# A minibinder on the helix and sheet of ribonuclease P protein

The binder covered a surface of the bacterial ribonuclease P protein component where a partly hydrophobic helix lay beside a β-sheet, with lysines and arginines lining the sheet's exposed edge. All structures and binding outcomes described here were computed predictions, and none was measured experimentally.

Target sequence: MKKQGFSQQERMLKRPDFLECFARGRKKNSANFIIFYQDRRIGHPRIGITVSKKVGNAVRRNRIKRLLREFFRLHKALFLPGVDYSVVVKKGCSLNSFSDVVRELAPLLLRMRKSGNFKKKVATC

Starting binder, 81 residues: QERIDRRQAEAFAMYLLLLPDEEAAAFAAADAGLSPAERLRRQFRRFLRAVRAGQFDLDEFEFEGPNAALAESVEEFFRSQ

Predicted complex (target, then binder):
Amino acid sequence: MKKQGFSQQERMLKRPDFLECFARGRKKNSANFIIFYQDRRIGHPRIGITVSKKVGNAVRRNRIKRLLREFFRLHKALFLPGVDYSVVVKKGCSLNSFSDVVRELAPLLLRMRKSGNFKKKVATC
Amino acid sequence: QERIDRRQAEAFAMYLLLLPDEEAAAFAAADAGLSPAERLRRQFRRFLRAVRAGQFDLDEFEFEGPNAALAESVEEFFRSQ
């Protein structure tokens, strides 16, 4: 069933210039994750999660997704308003606990906040 | 003009997102002056080369949340071409 009422942001994702700009948005790496982010200017933060099937079986992949959703919910203050975050779990992911997720992602998000680059317009793509 | 199915669109979206910064910059410089659509088509050909070389796996990723919209946007772009 088709979602009703596509947002302006969702419609923008279908344009070729937006596709390239989104793919070229700011990236940060850690041992187990890559975080992509794009400034939407307004609204609450959002998180997208992508998991490599090579991380493990369905039980393990669902556990990691659950840990990331919990991290987002409990540590929302680390995420900037008006920003979309896309978290990619790498195929070598060794994380097993919520504290592992916090230990790895919190420093990344804090560095992103300190850079000041989140509030600038997207560079030319 | 390339045809693309949903599986390829999802994988290509991941290819674009995962491209290392230095390679992305080199490709941006190589593609300077091309329209956004032409740049995207050239990136797709690079992606296909990587798949044929075994450097990228079409079926590796599961998507949840806003990331699925990128794959849909890729599919729509190639369908409209």

At the outset, the binder's helices gathered around target Pro16, Leu19, Phe22 and Arg24, while its strand paired with the sheet edge at target Ile49 and Val51. Each mutant was made from the running best and compared with it. Swaps always refer to binder residues.

## 1. p.Leu18Met

For mutant p.Leu18Met, predicted affinity was about level. In the binder's first helix, leucine had only grazed target Ile34, whereas methionine rested against it. The closer contact brought no evident benefit, and the starting design remained the running best.

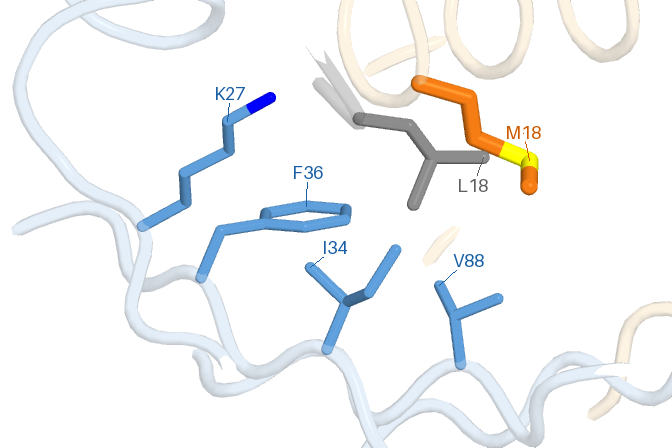
The p.Leu18Met swap, with the old side chain gray, the new one orange, and target Lys27, Ile34, Phe36 and Val88 blue. Each close-up shows one of several predicted models, with close polar atoms joined by dashes; only those that persist from model to model count as bonds in the text.

## 2. p.Glu64Gly

By prediction, p.Glu64Gly appeared neutral, and it was not kept. This strand glutamate had made a backbone hydrogen bond to target Ile49 and a salt bridge to target Arg69. Glycine held no lasting contact, and binder Glu62 lost its backbone bond to target Val51. New packing of binder Phe61 against that valine may have compensated.

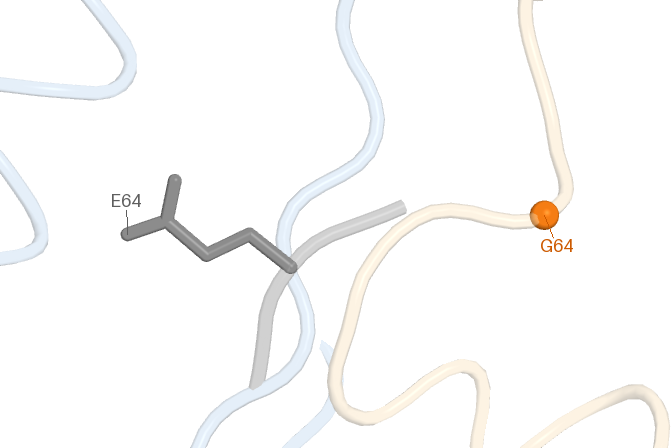
The p.Glu64Gly swap, with the old binder laid onto the new pose and no target residue near enough to draw.

## 3. p.Leu18Pro + p.Phe61Leu + p.Glu62Gln

Introduced together, p.Leu18Pro + p.Phe61Leu + p.Glu62Gln severely compromised predicted affinity and were discarded. No reliable pose emerged. In the binder's strand, Phe61 had covered target Thr50 and Ser52, and Glu62 had paired with target Arg61 and Lys65. Lost aromatic surface, lost charge or a proline distorting the first helix could each have been responsible.

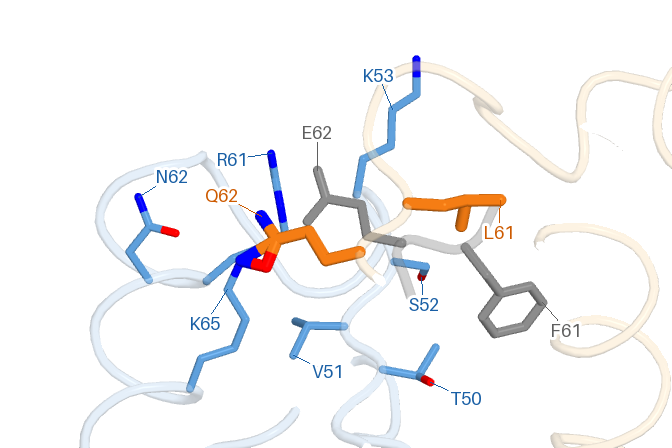
The p.Glu62Gln and p.Phe61Leu swaps beside target Thr50, Ser52, Arg61 and Lys65.

## 4. p.Phe63Leu + p.Phe77Tyr

When p.Phe63Leu + p.Phe77Tyr was tried, modelled binding rose, giving a new running best. The strand's smaller Leu63 eased away from target Thr50, and in the fourth helix Tyr77 met target Phe18 where phenylalanine had met Pro16.

The pose shifted, bringing binder Leu16 onto target Leu19 and Phe22, although binder Arg39 lost its salt bridge to target Glu20. Better hydrophobic seating may explain the gain, but neither swap was tested alone.

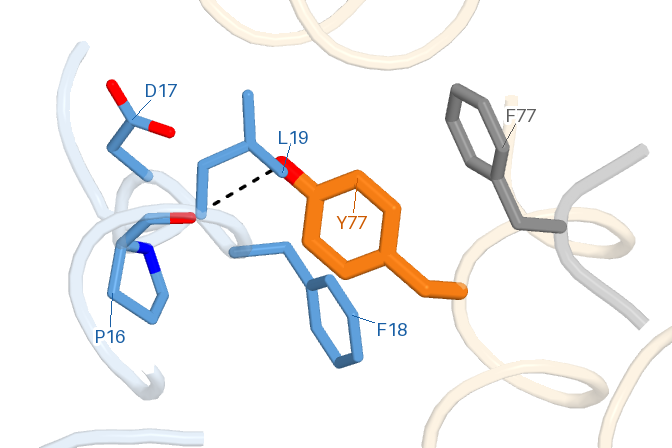
The p.Phe77Tyr swap beside target Pro16, Asp17, Phe18 and Leu19.

## 5. p.Met14Glu + p.Phe61Ile + p.Tyr77Phe

For mutant p.Met14Glu + p.Phe61Ile + p.Tyr77Phe, predicted affinity was sharply down. It could not be placed with confidence and was dropped. Met14 of the first helix had lain near target Thr50 and Val88, where a carboxylate would probably shed water without finding a countercharge. Binder Phe61 had covered the same patch, so either swap could have disturbed it.

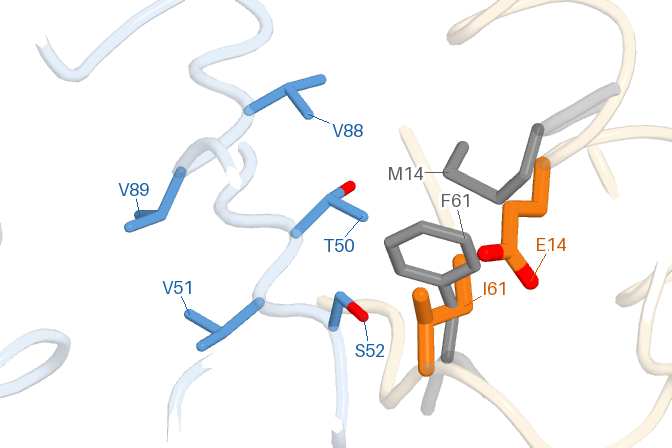
The p.Phe61Ile and p.Met14Glu swaps beside target Thr50, Ser52 and Val88.

## 6. p.Arg39Lys + p.Glu60Tyr + p.Glu64Asp

By prediction, p.Arg39Lys + p.Glu60Tyr + p.Glu64Asp appeared to impair binding greatly, and the running best stood. The three original residues had formed salt bridges with target Asp17, Lys54 and Lys65, respectively. Tyrosine removed a charge and the other swaps shortened a charge's reach, but without a dependable pose the cause stayed uncertain.

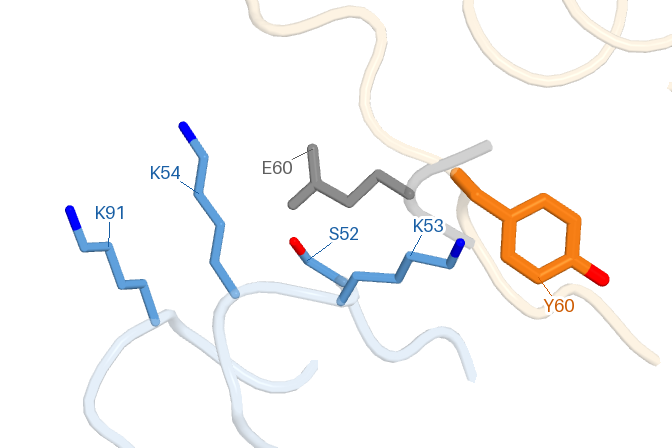
The p.Glu60Tyr swap beside target Ser52, Lys53, Lys54 and Lys91.

## 7. p.Pro66Leu

Introduced into the fourth helix, p.Pro66Leu greatly improved predicted affinity and was carried forward. Proline had rested on target Ile47, Gly48 and Asp84. Leucine kept the Asp84 contact, reached target Phe22 and formed a backbone hydrogen bond with target Ile47.

Proline lacks an amide hydrogen, so leucine plausibly supplied both a backbone donor and greater hydrophobic reach. The pose also shifted, settling binder Met14 on target Thr50 and Val88 and taking binder Leu16 and Leu17 off Phe22.

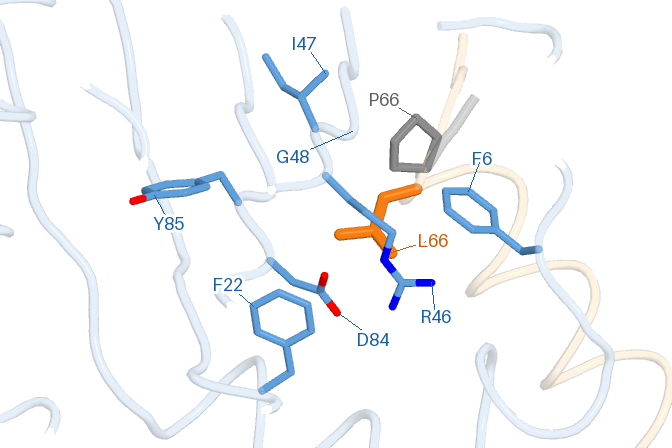
The p.Pro66Leu swap beside target Phe22, Ile47, Gly48 and Asp84.

## 8. p.Leu40Tyr + p.Leu70Gln

With p.Leu40Tyr + p.Leu70Gln, modelled binding dropped, and neither swap was kept. Tyr40 in the third helix still touched target Pro16, while Gln70 in the fourth retained target Phe18 and added Leu19. More polar side chains probably suited these oily partners less well. The first helix also lost backbone hydrogen bonds to target Arg24.

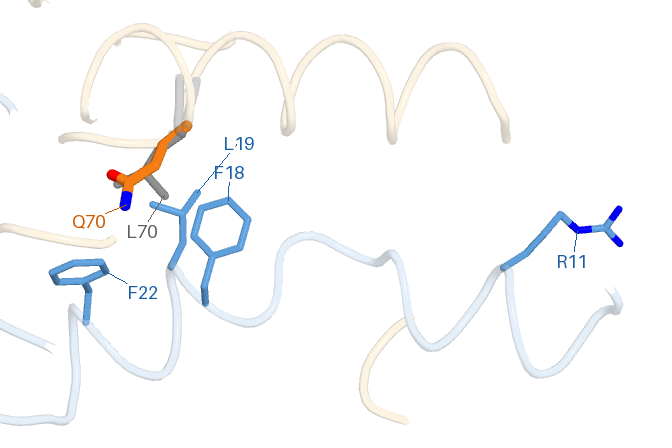
The p.Leu70Gln swap beside target Arg11, Phe18, Leu19 and Phe22.

## 9. p.Ala37Gln + p.Glu62Asp + p.Leu66Tyr

For mutant p.Ala37Gln + p.Glu62Asp + p.Leu66Tyr, predicted affinity was down, leaving the running best unchanged. Binder position 37 stayed on target Pro16. The shorter Asp62 kept its salt bridges but no longer packed against target Lys53 and Arg61, a possible cost. Binder Tyr66 added contact with target Arg46 and a hydrogen bond to target Asp84, so extra contacts did not guarantee improvement.

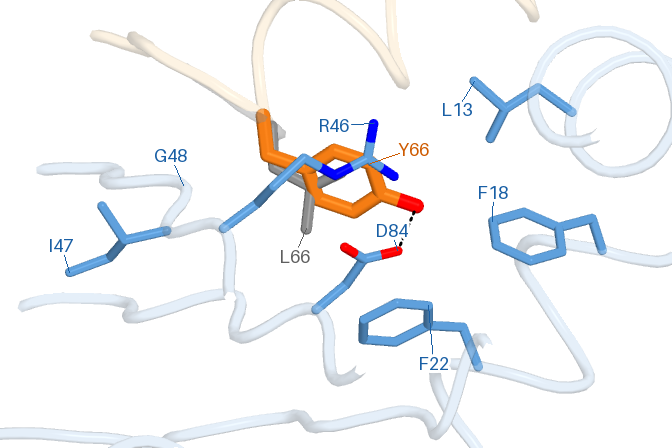
The p.Leu66Tyr swap beside target Phe22, Arg46, Ile47 and Asp84.

## 10. p.Asp59Tyr + p.Glu64Phe

In the model, p.Asp59Tyr + p.Glu64Phe appeared to weaken binding severely, and the pair was rejected. Loop position 59 kept its backbone bond to target Lys53, but Phe64 lost glutamate's contacts with target Ile49, Lys65 and Arg69, and the pose shifted. Glycine had been tolerated here in the starting design, so misplaced bulk may have mattered more than lost charge, although Tyr59 could also have contributed.

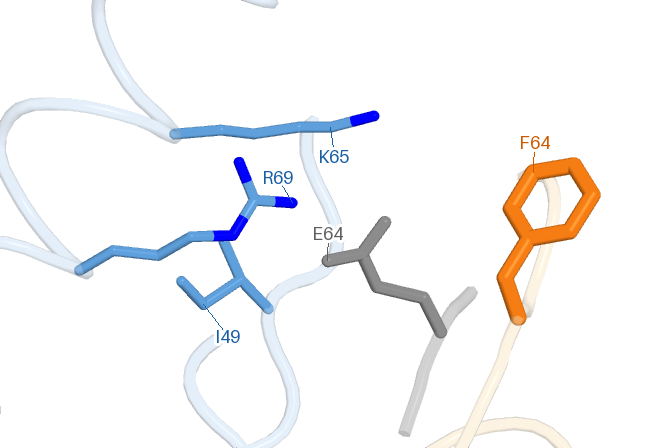
The p.Glu64Phe swap beside target Ile49, Lys65 and Arg69.

## 11. p.Leu63Val + p.Glu76Pro + p.Tyr77Gln

Placed in the binder, p.Leu63Val + p.Glu76Pro + p.Tyr77Gln gave far lower predicted affinity and was set aside. Valine only brushed target Thr50, against which leucine had packed, and glutamine gave up the ring's contact with target Pro16. Binder position 76 had no stable partner before or after, but proline may have disrupted the fourth helix.

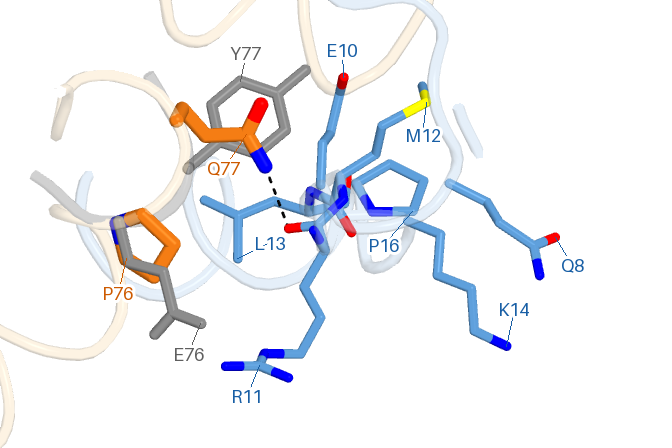
The p.Tyr77Gln and p.Glu76Pro swaps beside target Met12, Leu13, Lys14 and Pro16.

## 12. p.Leu17Lys + p.Leu63Arg

When p.Leu17Lys + p.Leu63Arg was tried, modelled binding fell steeply. The mutant had no trustworthy pose and was discarded. Binder Leu17 had lain against target Ala23 and Phe36, and binder Leu63 against target Thr50. Both swaps put positive charge at uncharged packing sites on a basic protein, probably a poor match.

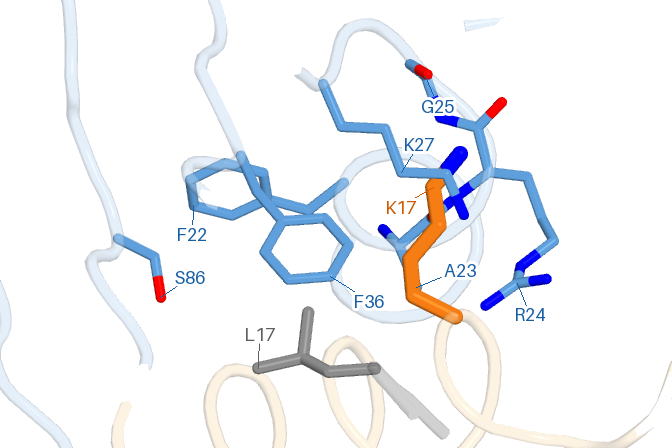
The p.Leu17Lys swap, laid onto the earlier design's pose, beside target Ala23, Arg24, Lys27 and Phe36.

## 13. p.Asp59Glu + p.Glu76Ala

For mutant p.Asp59Glu + p.Glu76Ala, predicted affinity was far down, and the running best stood. Binder position 59 retained its backbone bond to target Lys53, and position 76 still lacked a steady partner. The pose shifted and backbone bonds to target Arg24 disappeared, but the swapped residues' own contacts did not explain why.

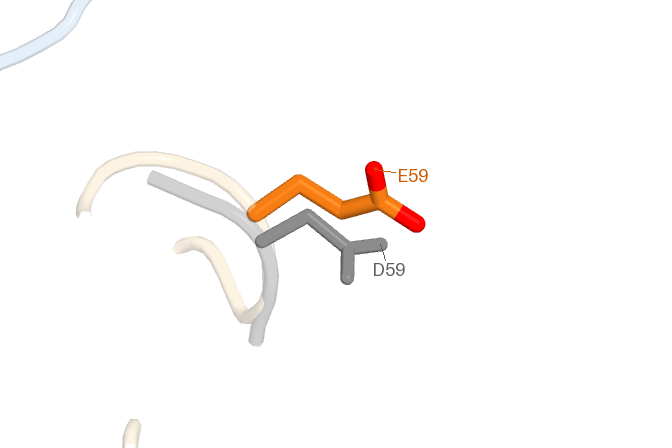
The p.Asp59Glu swap, with no target residue near enough to draw.

## 14. p.Leu16Ile + p.Leu58Ile + p.Tyr77Phe

By prediction, p.Leu16Ile + p.Leu58Ile + p.Tyr77Phe appeared to boost binding, and this mutant became the running best. Ile16 in the first helix preserved contacts with target Leu19 and Arg24, loop position 58 remained without a stable partner, and binder position 77 stayed on target Pro16.

Elsewhere, binder Ser73 and Val74 gained target Phe18, and binder Pro36 gained target Pro16. This suggested subtle repacking of the helices, attributable to no single swap.

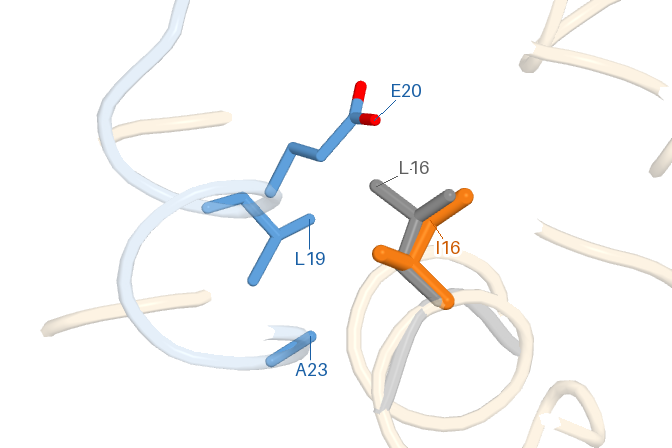
The p.Leu16Ile swap beside target Leu19, Glu20 and Ala23.

## 15. p.Leu18Tyr + p.Ala24Phe

Introduced into the first and second helices, p.Leu18Tyr + p.Ala24Phe greatly reduced predicted affinity and was dropped. Binder Leu18 had skimmed target Ile34 and Val88, and binder Ala24 had sat against target Arg24. In an altogether different pose, the tyrosine met target Ile34 and Lys90, and the phenylalanine met target Phe22 and Gly25. The earlier arrangement perhaps lacked room for the rings.

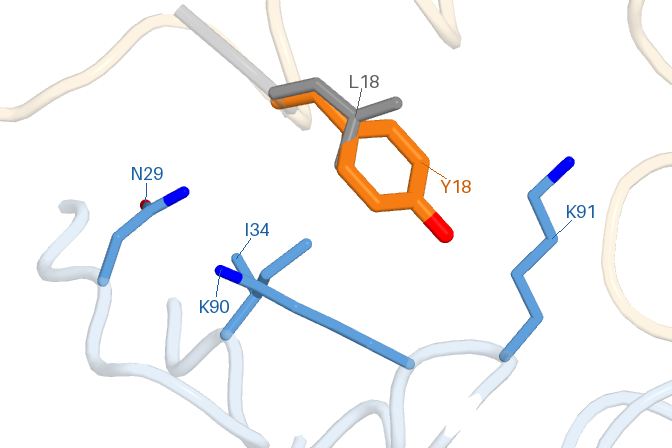
The p.Leu18Tyr swap, with the old binder laid onto the new pose, beside target Asn29, Ile34, Lys90 and Lys91.

## 16. p.Leu70Lys

With p.Leu70Lys, modelled binding plunged, so leucine was retained. It had packed from the fourth helix against target Phe22, whereas lysine lay against target Cys21. The pose shifted, and binder Ile16 lost target Leu19 and Arg24. This lone swap, consistent with the earlier glutamine mutant, suggested that the target's aromatic patch needed a nonpolar partner here.

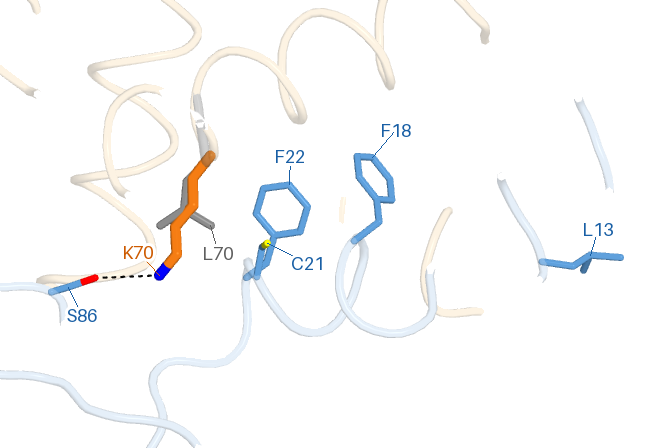
The p.Leu70Lys swap beside target Phe18, Cys21 and Phe22.

## 17. p.Leu63Val + p.Leu66Pro + p.Asn67Phe

For mutant p.Leu63Val + p.Leu66Pro + p.Asn67Phe, predicted affinity was much lower, and nothing was carried forward. Valine loosened the contact with target Thr50, and proline forfeited target Phe22 and the backbone bond to Ile47. In the fourth helix, Phe67 packed broadly, reaching target Phe22, Phe36 and Val88, but lost asparagine's hydrogen bonds to target Thr50 and Ser86. The added packing apparently could not repay these combined losses.

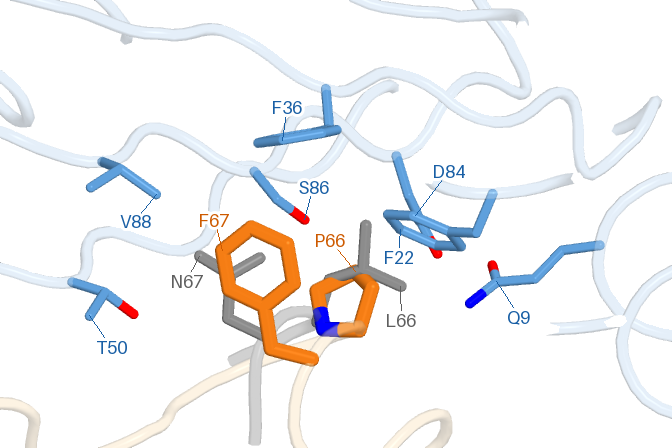
The p.Asn67Phe and p.Leu66Pro swaps beside target Phe22, Phe36, Thr50, Asp84 and Ser86.

## 18. p.Leu17Ile + p.Glu76Ile

In the model, p.Leu17Ile + p.Glu76Ile appeared to compromise binding, and the pair was not kept. Binder Ile17 retained target Phe36 and Arg24 but exchanged target Ala23 for Leu19. Binder position 76 again made no lasting contact. The contacts explained little, although β-branched isoleucine may have suited the two helices less well.

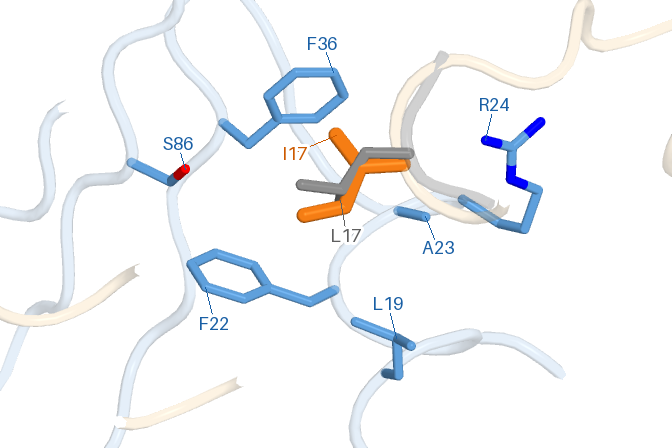
The p.Leu17Ile swap beside target Leu19, Ala23, Arg24 and Phe36.

## 19. p.Leu63Val + p.Leu66Arg

Introduced together, p.Leu63Val + p.Leu66Arg gave far poorer predicted affinity and were rejected. Valine again only grazed target Thr50. Arginine formed salt bridges with target Glu20 and Asp84, but lost target Phe22 and the Ile47 backbone bond, and approached the like charge of target Arg46. Those costs may have outweighed the new ion pairs, though valine's share was unresolved.

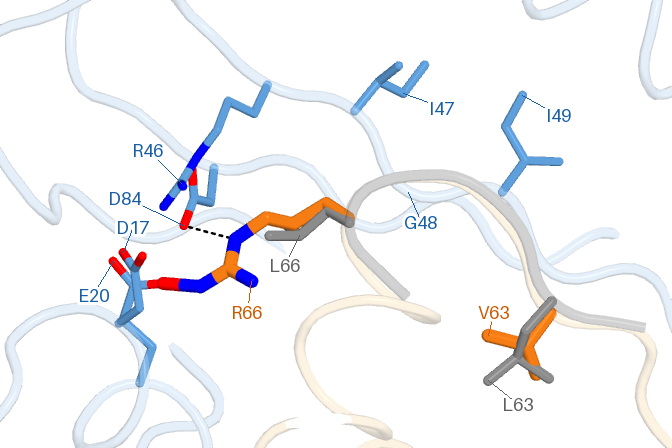
The p.Leu66Arg and p.Leu63Val swaps beside target Glu20, Arg46, Ile47, Ile49 and Asp84.

## The resulting design

Mutant 14 was the overall best, with a confidently modelled interface and predicted binding far better than at the start. It carried p.Leu16Ile + p.Leu58Ile + p.Phe63Leu + p.Pro66Leu, position 77 having returned to phenylalanine.

Final sequence: QERIDRRQAEAFAMYILLLPDEEAAAFAAADAGLSPAERLRRQFRRFLRAVRAGQFDIDEFELEGLNAALAESVEEFFRSQ

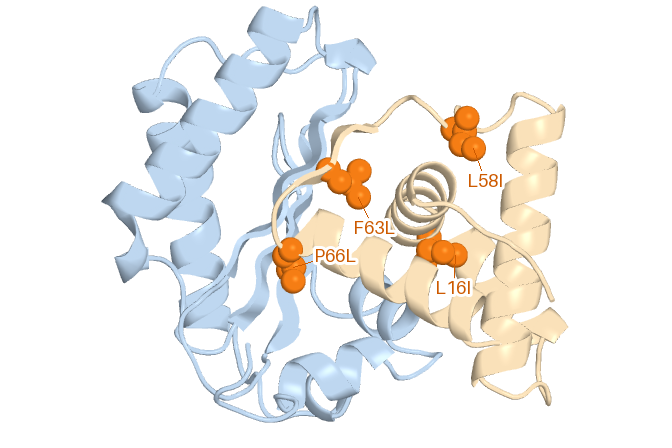
The final complex, with the target pale blue, the binder pale orange and side chains that differ from the start as orange spheres.

## What the target wanted from a binder

The predictions favored nonpolar cover for the target's helix. The clearest evidence was for binder Leu66 and Leu70 against target Phe22, with Leu66 also bonding to the backbone of target Ile47. Combined swaps gave less direct support to aliphatic residues at binder positions 16, 17 and 40, and to either phenylalanine or tyrosine at 77 beside target Pro16.

Along the sheet, the favored design set binder Met14, Phe61 and Leu63 over target Thr50, while binder Asn67 hydrogen-bonded to target Thr50 and Ser86. Binder glutamates 60, 62 and 64 combined backbone pairing with salt bridges to the basic rim, although Glu64 was dispensable in the starting design.

The predictions disfavored charge at nonpolar packing sites, proline at binder position 66 or newly placed in helices, and mutants bearing rings at binder positions 18, 24, 64 or 67. Every mutant that altered binder Asp59 or Glu76, or introduced Val63, also fared worse, though none of these swaps was tested alone.